# Side-chain swaps in a nanobody against a CdiI immunity protein domain

The target is a CdiI immunity protein domain-containing protein from Pseudonocardiaceae.

Target sequence: MTIEHRAELNSVIYGLFRAPSLEREVAASMVEAMIAREYFLDGPQAYSQAIAQALNQADPVTADLQPPYNEADVRAFLALVHEELEKTRPWAP

Starting nanobody, numbered sequentially along the chain: DVQLVESGGGLVQPGGSLRLSCAASGFTFSTYVMGWFRQAPGKEREFIGAIDESGGKTFYAVSVKGRFTISRDNSKNTLYLQMNSLRPEDTAVYYCAALKPRGLFSLEVDYWGQGTLVTVSS

Modelled complex:
Amino acid sequence: MTIEHRAELNSVIYGLFRAPSLEREVAASMVEAMIAREYFLDGPQAYSQAIAQALNQADPVTADLQPPYNEADVRAFLALVHEELEKTRPWAP
Amino acid sequence: DVQLVESGGGLVQPGGSLRLSCAASGFTFSTYVMGWFRQAPGKEREFIGAIDESGGKTFYAVSVKGRFTISRDNSKNTLYLQMNSLRPEDTAVYYCAALKPRGLFSLEVDYWGQGTLVTVSS
Repeated sequence: MTIEHRAELNSVIYGLFRAPSLEREVAASMVEAMIAREYFLDGPQAYSQAIAQALNQADPVTADLQPPYNEADVRAFLALVHEELEKTRPWAP
Repeated sequence: DVQLVESGGGLVQPGGSLRLSCAASGFTFSTYVMGWFRQAPGKEREFIGAIDESGGKTFYAVSVKGRFTISRDNSKNTLYLQMNSLRPEDTAVYYCAALKPRGLFSLEVDYWGQGTLVTVSS
């Protein structure tokens, strides 16, 4: 993973501390927050790119932060977030 | 008046242990997520870990995972950090913080402690 996307990814990982579950409903709520730029202050393009790049690499998505979920569950959740976020295209420039 | 007062810092040899305490007053301790942060000289403040309101769920930076343990005692309004297998790179001022949830994914620091110095001397 490149350094330029690590901060965006870590913001998503930080959000998992308060997540009540790693279900699709929670992923959709996270996407709503990304679009509204609540806590997630970068644009939706940035989070989509960071997540897609992280999932395409072998390096752990939890390399810096250990949320109360294992790596496989976090990766599955990020895939759900990416799916839900891509459904909200197109995004304002 | 809100106060967060850290204690238990000091000088320790590499491989040693320390237990930090953070005594809270002036707010409803049990409704806050509590966290530990540290700041080494010339560096930015670094997140170490957090513990939820009940003490049931914890979250750690990988740099301290397996060596540091966060706990809390809501009956004593006290947050703890047990630090084991200390290394020179753990030398820093350690701060406790009270974090308030905002939305499903956001925590904001409402209160910071004054800090306690931990020096790990090789």

Nothing here was measured; every structure and outcome is a computed prediction.

Step 1. V33L, F105L and S106F are made together. Binder V33 in CDR1 rests against target F17; in CDR3, F105 lies among target G15, V26, S29, M30 and F40, and S106 touches target Y39. In a word, the prediction is worse, and by far. The variant cannot be placed reliably on the target, no one swap can be blamed, and the starting sequence remains the working design.

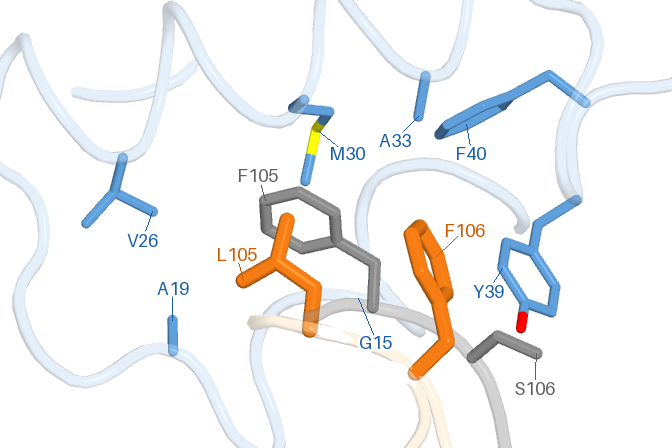
F105L and S106F near target V26, M30, Y39 and F40, with old side chains gray, new ones orange and target residues blue. Dashes in these pictures mark polar contacts in a single prediction; the discussion ignores those that don't recur across predictions.

Step 2. The swaps are E53S, S106G and L107I. Binder E53 in CDR2 forms a salt bridge with target R18, S106 touches target Y39, and L107 leans on target F17 and R18. The set reads as a large loss for predicted binding. No dependable complex emerges. Removing a charge and reshaping a side chain around target R18 may be responsible, but the effects cannot be separated.

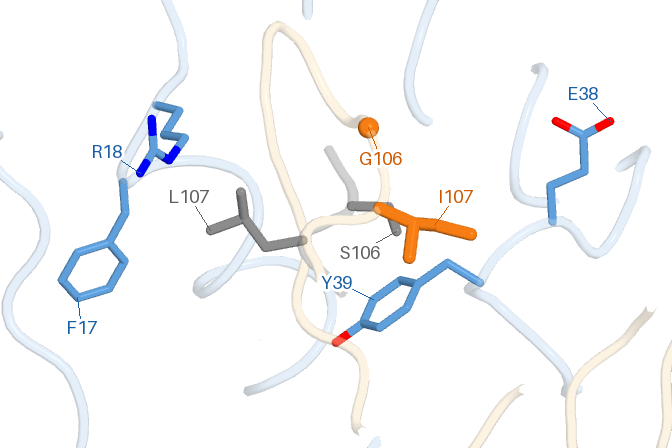
L107I and S106G with target F17, R18, E38 and Y39.

Step 3. V33I, S54G and S106G come together. Binder V33 meets target F17 and S106 meets target Y39, while S54 in CDR2 has no lasting contact. With these in place, modelled binding is stronger than for the working design, and all three are kept. I33 still touches target F17, and G54 stays free. The backbones of binder G103, L104 and G106 now hydrogen-bond to target R18, which gives up its salt bridge with binder E53. Glycine may let CDR3 curl around the arginine, whose side chain is a good donor to carbonyl oxygens, though no swap is isolated.

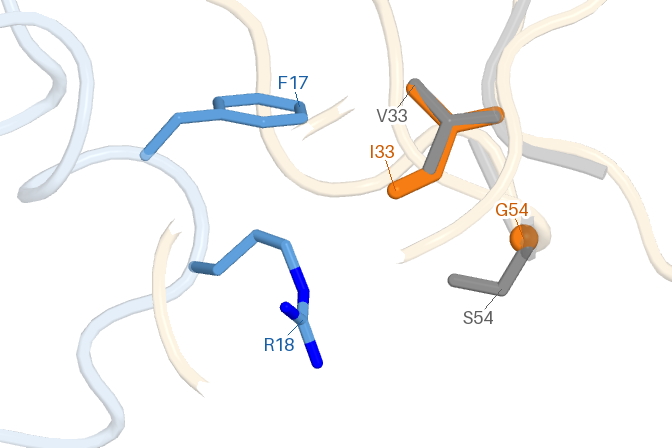
V33I and S54G with target F17 and R18.

Step 4. K57L is paired with L104W. Binder K57 in CDR2 lies against target F17 and P68 and hydrogen-bonds to the F17 backbone; L104 bonds to target R18 through its own backbone. The short verdict on the computed result is far worse. The variant finds no trustworthy position. Leucine cannot replace lysine's hydrogen bond and tryptophan may crowd the loop, so either could be the cause.

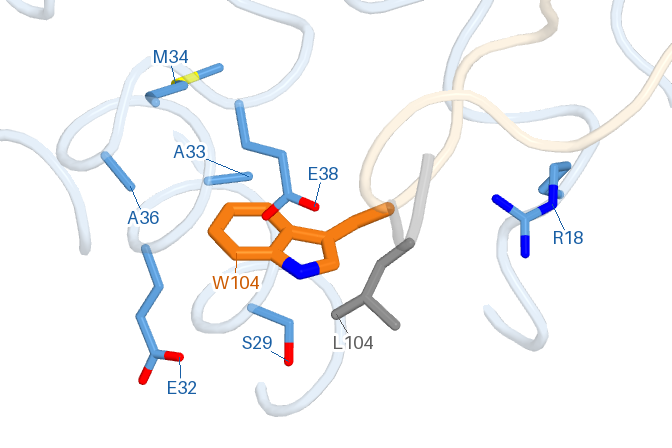
L104W laid onto the earlier design's pose, with target R18, S29, E32, A33 and E38.

Step 5. This step makes A50S, P101L and F105I. Binder A50 in CDR2 touches target F17, P101 in CDR3 touches target R18, and F105 fills a target patch that includes V26, M30, A33 and F40. Together they amount to a heavy loss for predicted binding. The model offers no convincing arrangement to inspect. Added polarity beside target F17, a looser loop and a missing aromatic ring are all plausible costs.

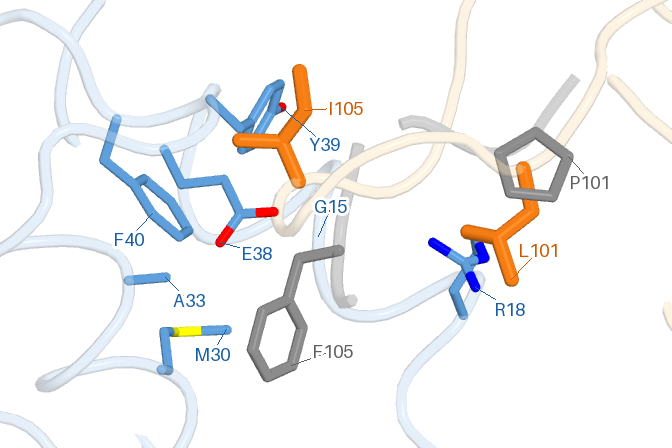
F105I and P101L laid onto the earlier design's pose, with target R18, M30, A33 and F40.

Step 6. G106W changes the binder glycine whose backbone bonds to target R18. With tryptophan there, binding is expected to be much weaker than for the working design. Its placement on the target is uncertain. The likely reason is that the loop has no room for a bulky ring, which would also fit the result with S106F in step 1.

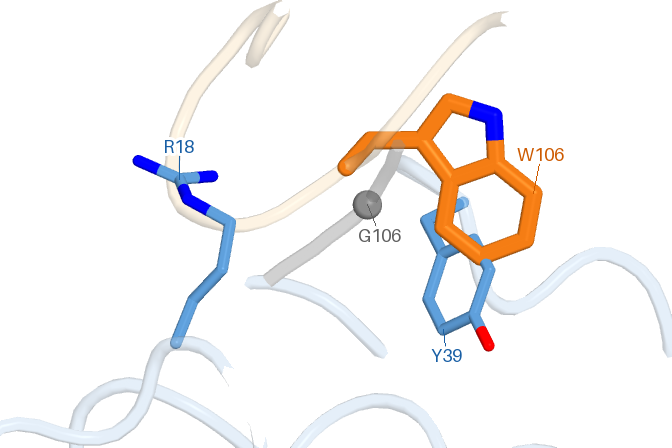
G106W laid onto the earlier design's pose, with target R18 and Y39.

Step 7. F59V is combined with P101E. Binder F59 in CDR2 nestles among target I13, Y14, F17 and the loop from L65 to P68, while P101 touches target R18. Summed up briefly, the prediction is much worse. No reliable complex forms in the model. Valine probably cannot span helix and loop as the ring does, although the glutamate may share the blame.

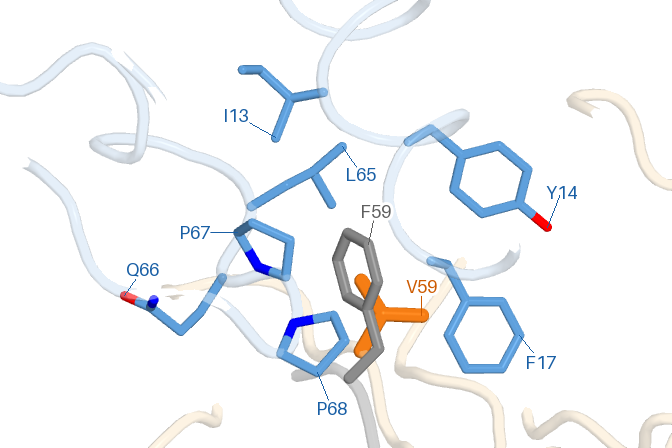
F59V with target I13, Y14, F17 and L65 to P68.

Step 8. F105G and L107D alter CDR3, where F105 covers the target patch around M30 and F40, and L107 rests on target F17 and R18. The pair is a severe loss for computed binding. The model cannot settle on how the proteins meet. Both swaps take away nonpolar surface, and aspartate puts a charge beside an aromatic ring, so both are suspect.

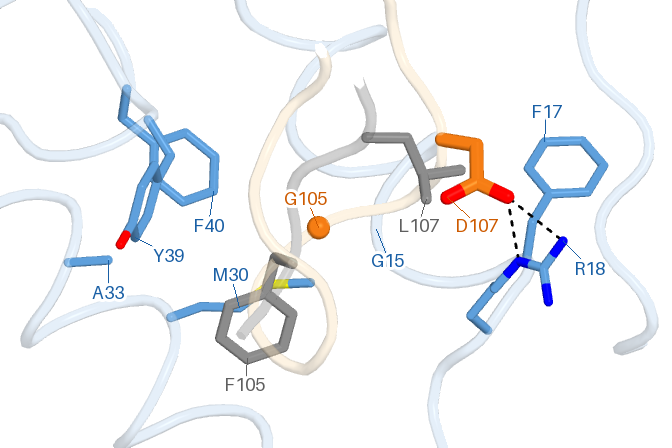
F105G and L107D with target F17, R18, M30, A33 and F40.

Step 9. L104R replaces a binder leucine whose only steady contact is a backbone hydrogen bond to target R18. With arginine in place, predicted binding is stronger than for the working design, and the swap is carried forward. R104 keeps that bond and adds one from its backbone to target E38. It also forms salt bridges with target E32 and E38, hydrogen-bonds to target S29 and touches target A33. A long, positive side chain seems to exploit acidic groups that leucine leaves unused.

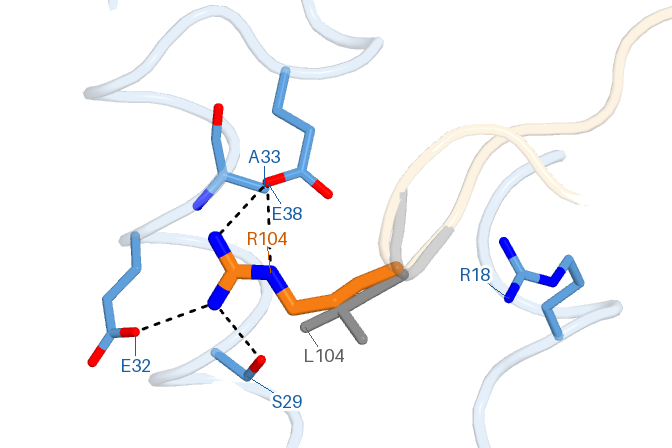
L104R with target R18, S29, E32, A33 and E38.

Step 10. G103R changes the neighbouring binder glycine, which also bonds to target R18 through its backbone. Put simply, the prediction is far worse. R103 finds no lasting partner, binder R104 loses its backbone bond to target R18, and binder K57 lets go of target F17. The salt bridge from binder E53 to target R18 returns but does not compensate. A side chain here probably disturbs the loop shape that holds R18.

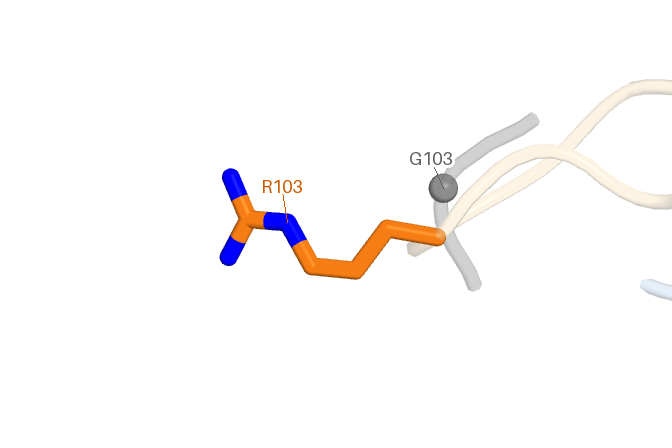
G103R with the old binder laid onto the new pose and no target residue close enough to draw.

Step 11. G56S falls on a CDR2 glycine with no steady target contact. It proves a non-event for predicted binding, and the working design keeps glycine. Serine makes no lasting contact either, presumably because the position lies outside the interface.

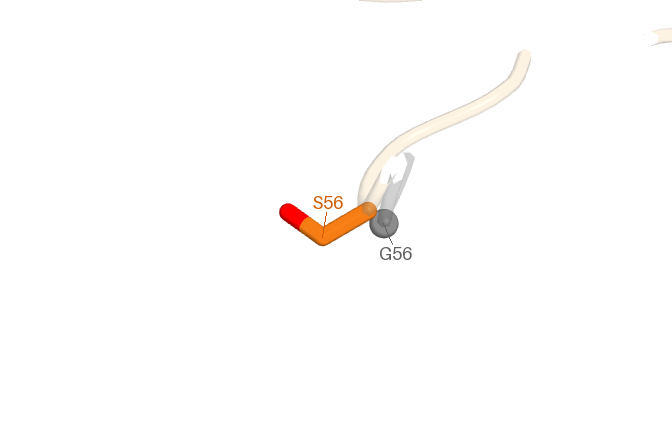
G56S, with no target residue close enough to draw.

Step 12. F59Y adds a hydroxyl to the binder ring set between target I13, Y14, F17 and L65 to P68. With tyrosine in place, modelled binding is far weaker than for the working design. Y59 keeps most of those neighbours and hydrogen-bonds to the backbone of target I13; binder L107 gains target Y14, and binder F105 loses target G15. These small shifts hardly explain so large a drop. Burying the hydroxyl may cost more than its bond repays.

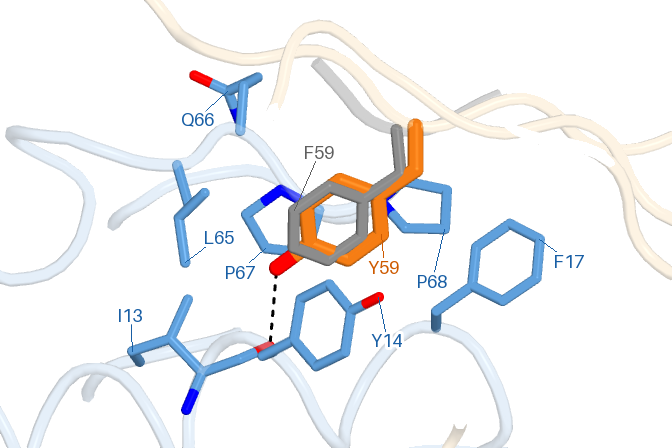
F59Y with target I13, Y14, F17 and L65 to P68.

Step 13. D52S changes a CDR2 aspartate that only grazes target F17. In a word, the computed effect is neutral, and the swap is not adopted. Serine brushes F17 just as lightly, suggesting that the charge matters little here.

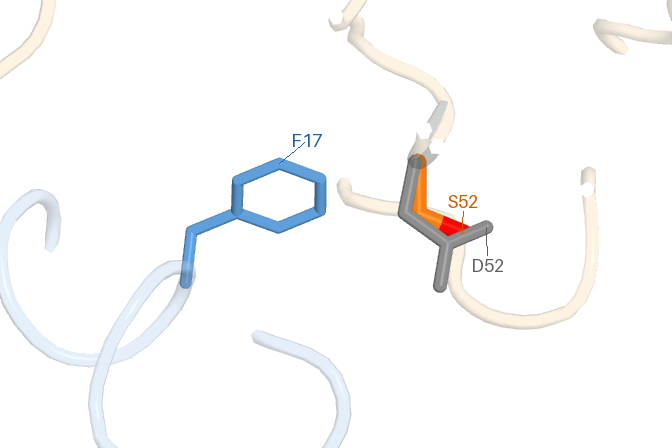
D52S with target F17.

Step 14. D52S is now joined by G103D. Binder D52 skims target F17, and the G103 backbone bonds to target R18. The pair counts as a loss for predicted binding. S52 stays marginal. D103 keeps the R18 bond, touches target Y39 and bonds to its backbone, while binder F105 trades target V26 and F40 for Y39. Since D52S alone is neutral, G103D is the likely cause, perhaps by drawing F105 partly off its patch.

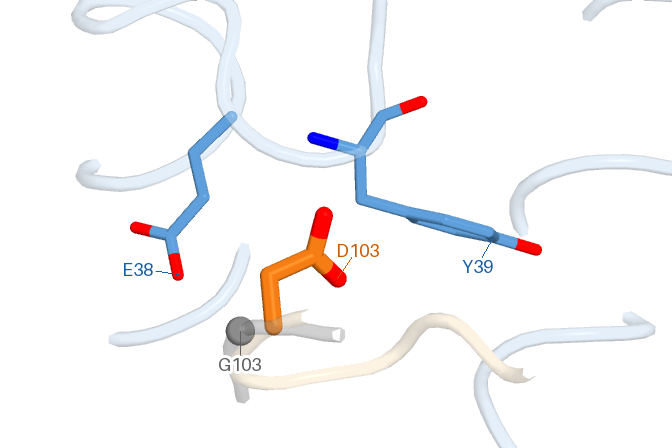
G103D with target E38 and Y39.

Step 15. The swaps are I51P, D52H and F105W. Binder I51 and D52 in CDR2 scarcely reach target F17, and F105 occupies the target patch around V26, M30 and A33. With all three, expected binding is much weaker than for the working design. H52 hydrogen-bonds to the target backbone at L16, F17 and A19, and binder E53 engages target F17 and R18. However, binder K57 loses target F17, binder F59 loses target I13, and W105 leaves target V26 and A33 for R18 and Y39. The new contacts may displace better ones, but no single swap is shown to be responsible.

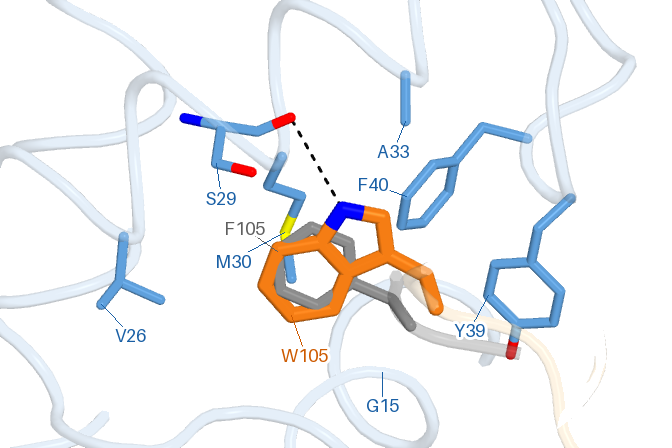
F105W with target V26, M30, A33, Y39 and F40.

Step 16. R102V and D110G both lie in CDR3, where R102 just brushes target R18 and D110 has no lasting contact. The pair comes out as a gain for predicted binding, and both are kept. V102 settles against target Y39, while G110 stays free. Binder I33 gains contact with target R18 as binder P101 loses it, and R104 leaves target A33. Valine plausibly suits the tyrosine ring and removes a positive charge near R18, though D110G may contribute through loop shape.

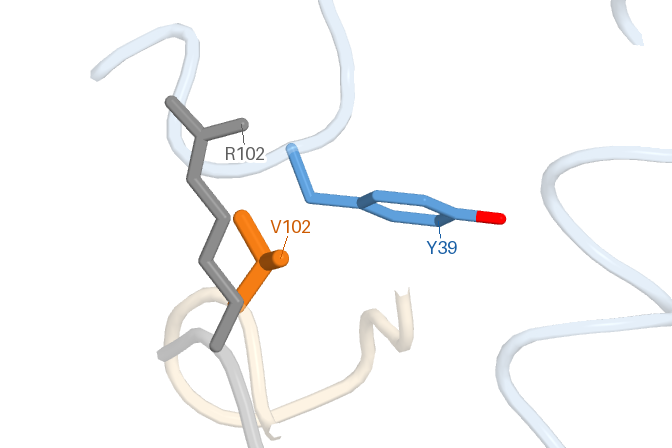
R102V with target Y39.

Step 17. G103Y puts an aromatic ring on the binder glycine whose backbone bonds to target R18. In short, the prediction is far worse. Y103 lies against target E38 and Y39, but binder R104 loses its backbone bonds to target R18 and E38, and binder F105 loses target A19. As with arginine and aspartate, a side chain here seems to unsettle the neighbouring residues.

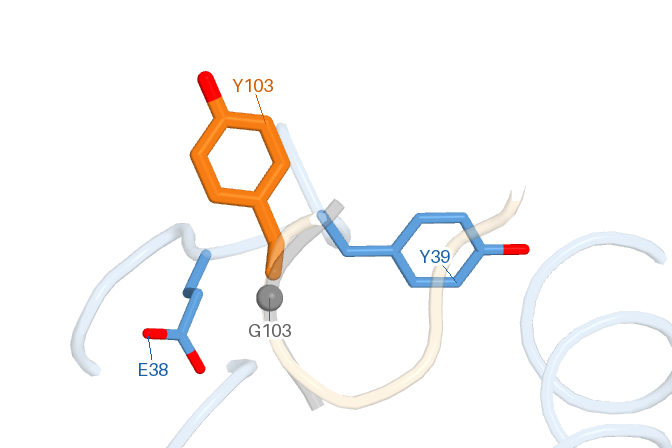
G103Y with target E38 and Y39.

The best design is that of step 16, carrying V33I, S54G, R102V, L104R, S106G and D110G. It is predicted to bind far better than the start, and its interface is modelled with confidence.

Final sequence: DVQLVESGGGLVQPGGSLRLSCAASGFTFSTYIMGWFRQAPGKEREFIGAIDEGGGKTFYAVSVKGRFTISRDNSKNTLYLQMNSLRPEDTAVYYCAALKPVGRFGLEVGYWGQGTLVTVSS

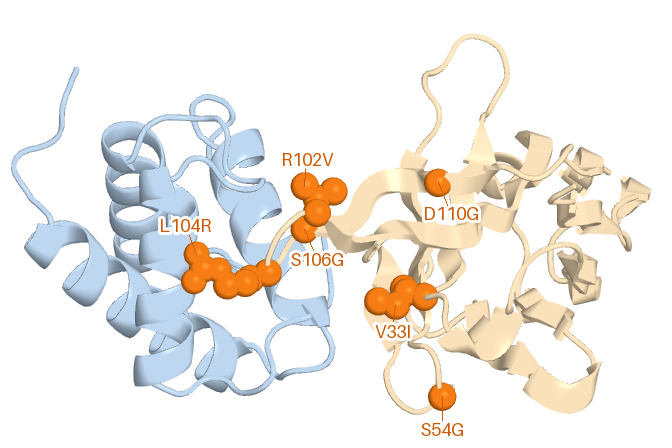
The whole final complex, with the target pale blue, the binder pale orange and side chains that differ from the start as orange spheres.

The predictions favor a binder that covers two largely nonpolar target patches with phenylalanine: F59 between the target helix bearing Y14 and F17 and the L65 to P68 loop, and F105 against target V26, M30, A33 and F40. Even tyrosine fares badly at 59; the case for 105 is less direct, since it is only changed alongside other positions. Target F17 is surrounded by nonpolar binder I33, A50 and L107, with K57 bonding to its backbone. Framework residues F47, Y60, V62 and K65, never varied, line the target loop from A63 to Q66.

In CDR3, the predictions favor a backbone that hydrogen-bonds to target R18, with glycine at 103 and 106, and an arginine at 104 that reaches target E32 and E38. Valine at 102, against target Y39, is favored together with glycine at 110. Binder positions 52 and 56 accept serine without benefit. The changes to avoid are side chains at 103, bulk at 106, replacement of the phenylalanines at 59 and 105, and new contacts that come at the expense of the existing hold on target F17 and R18.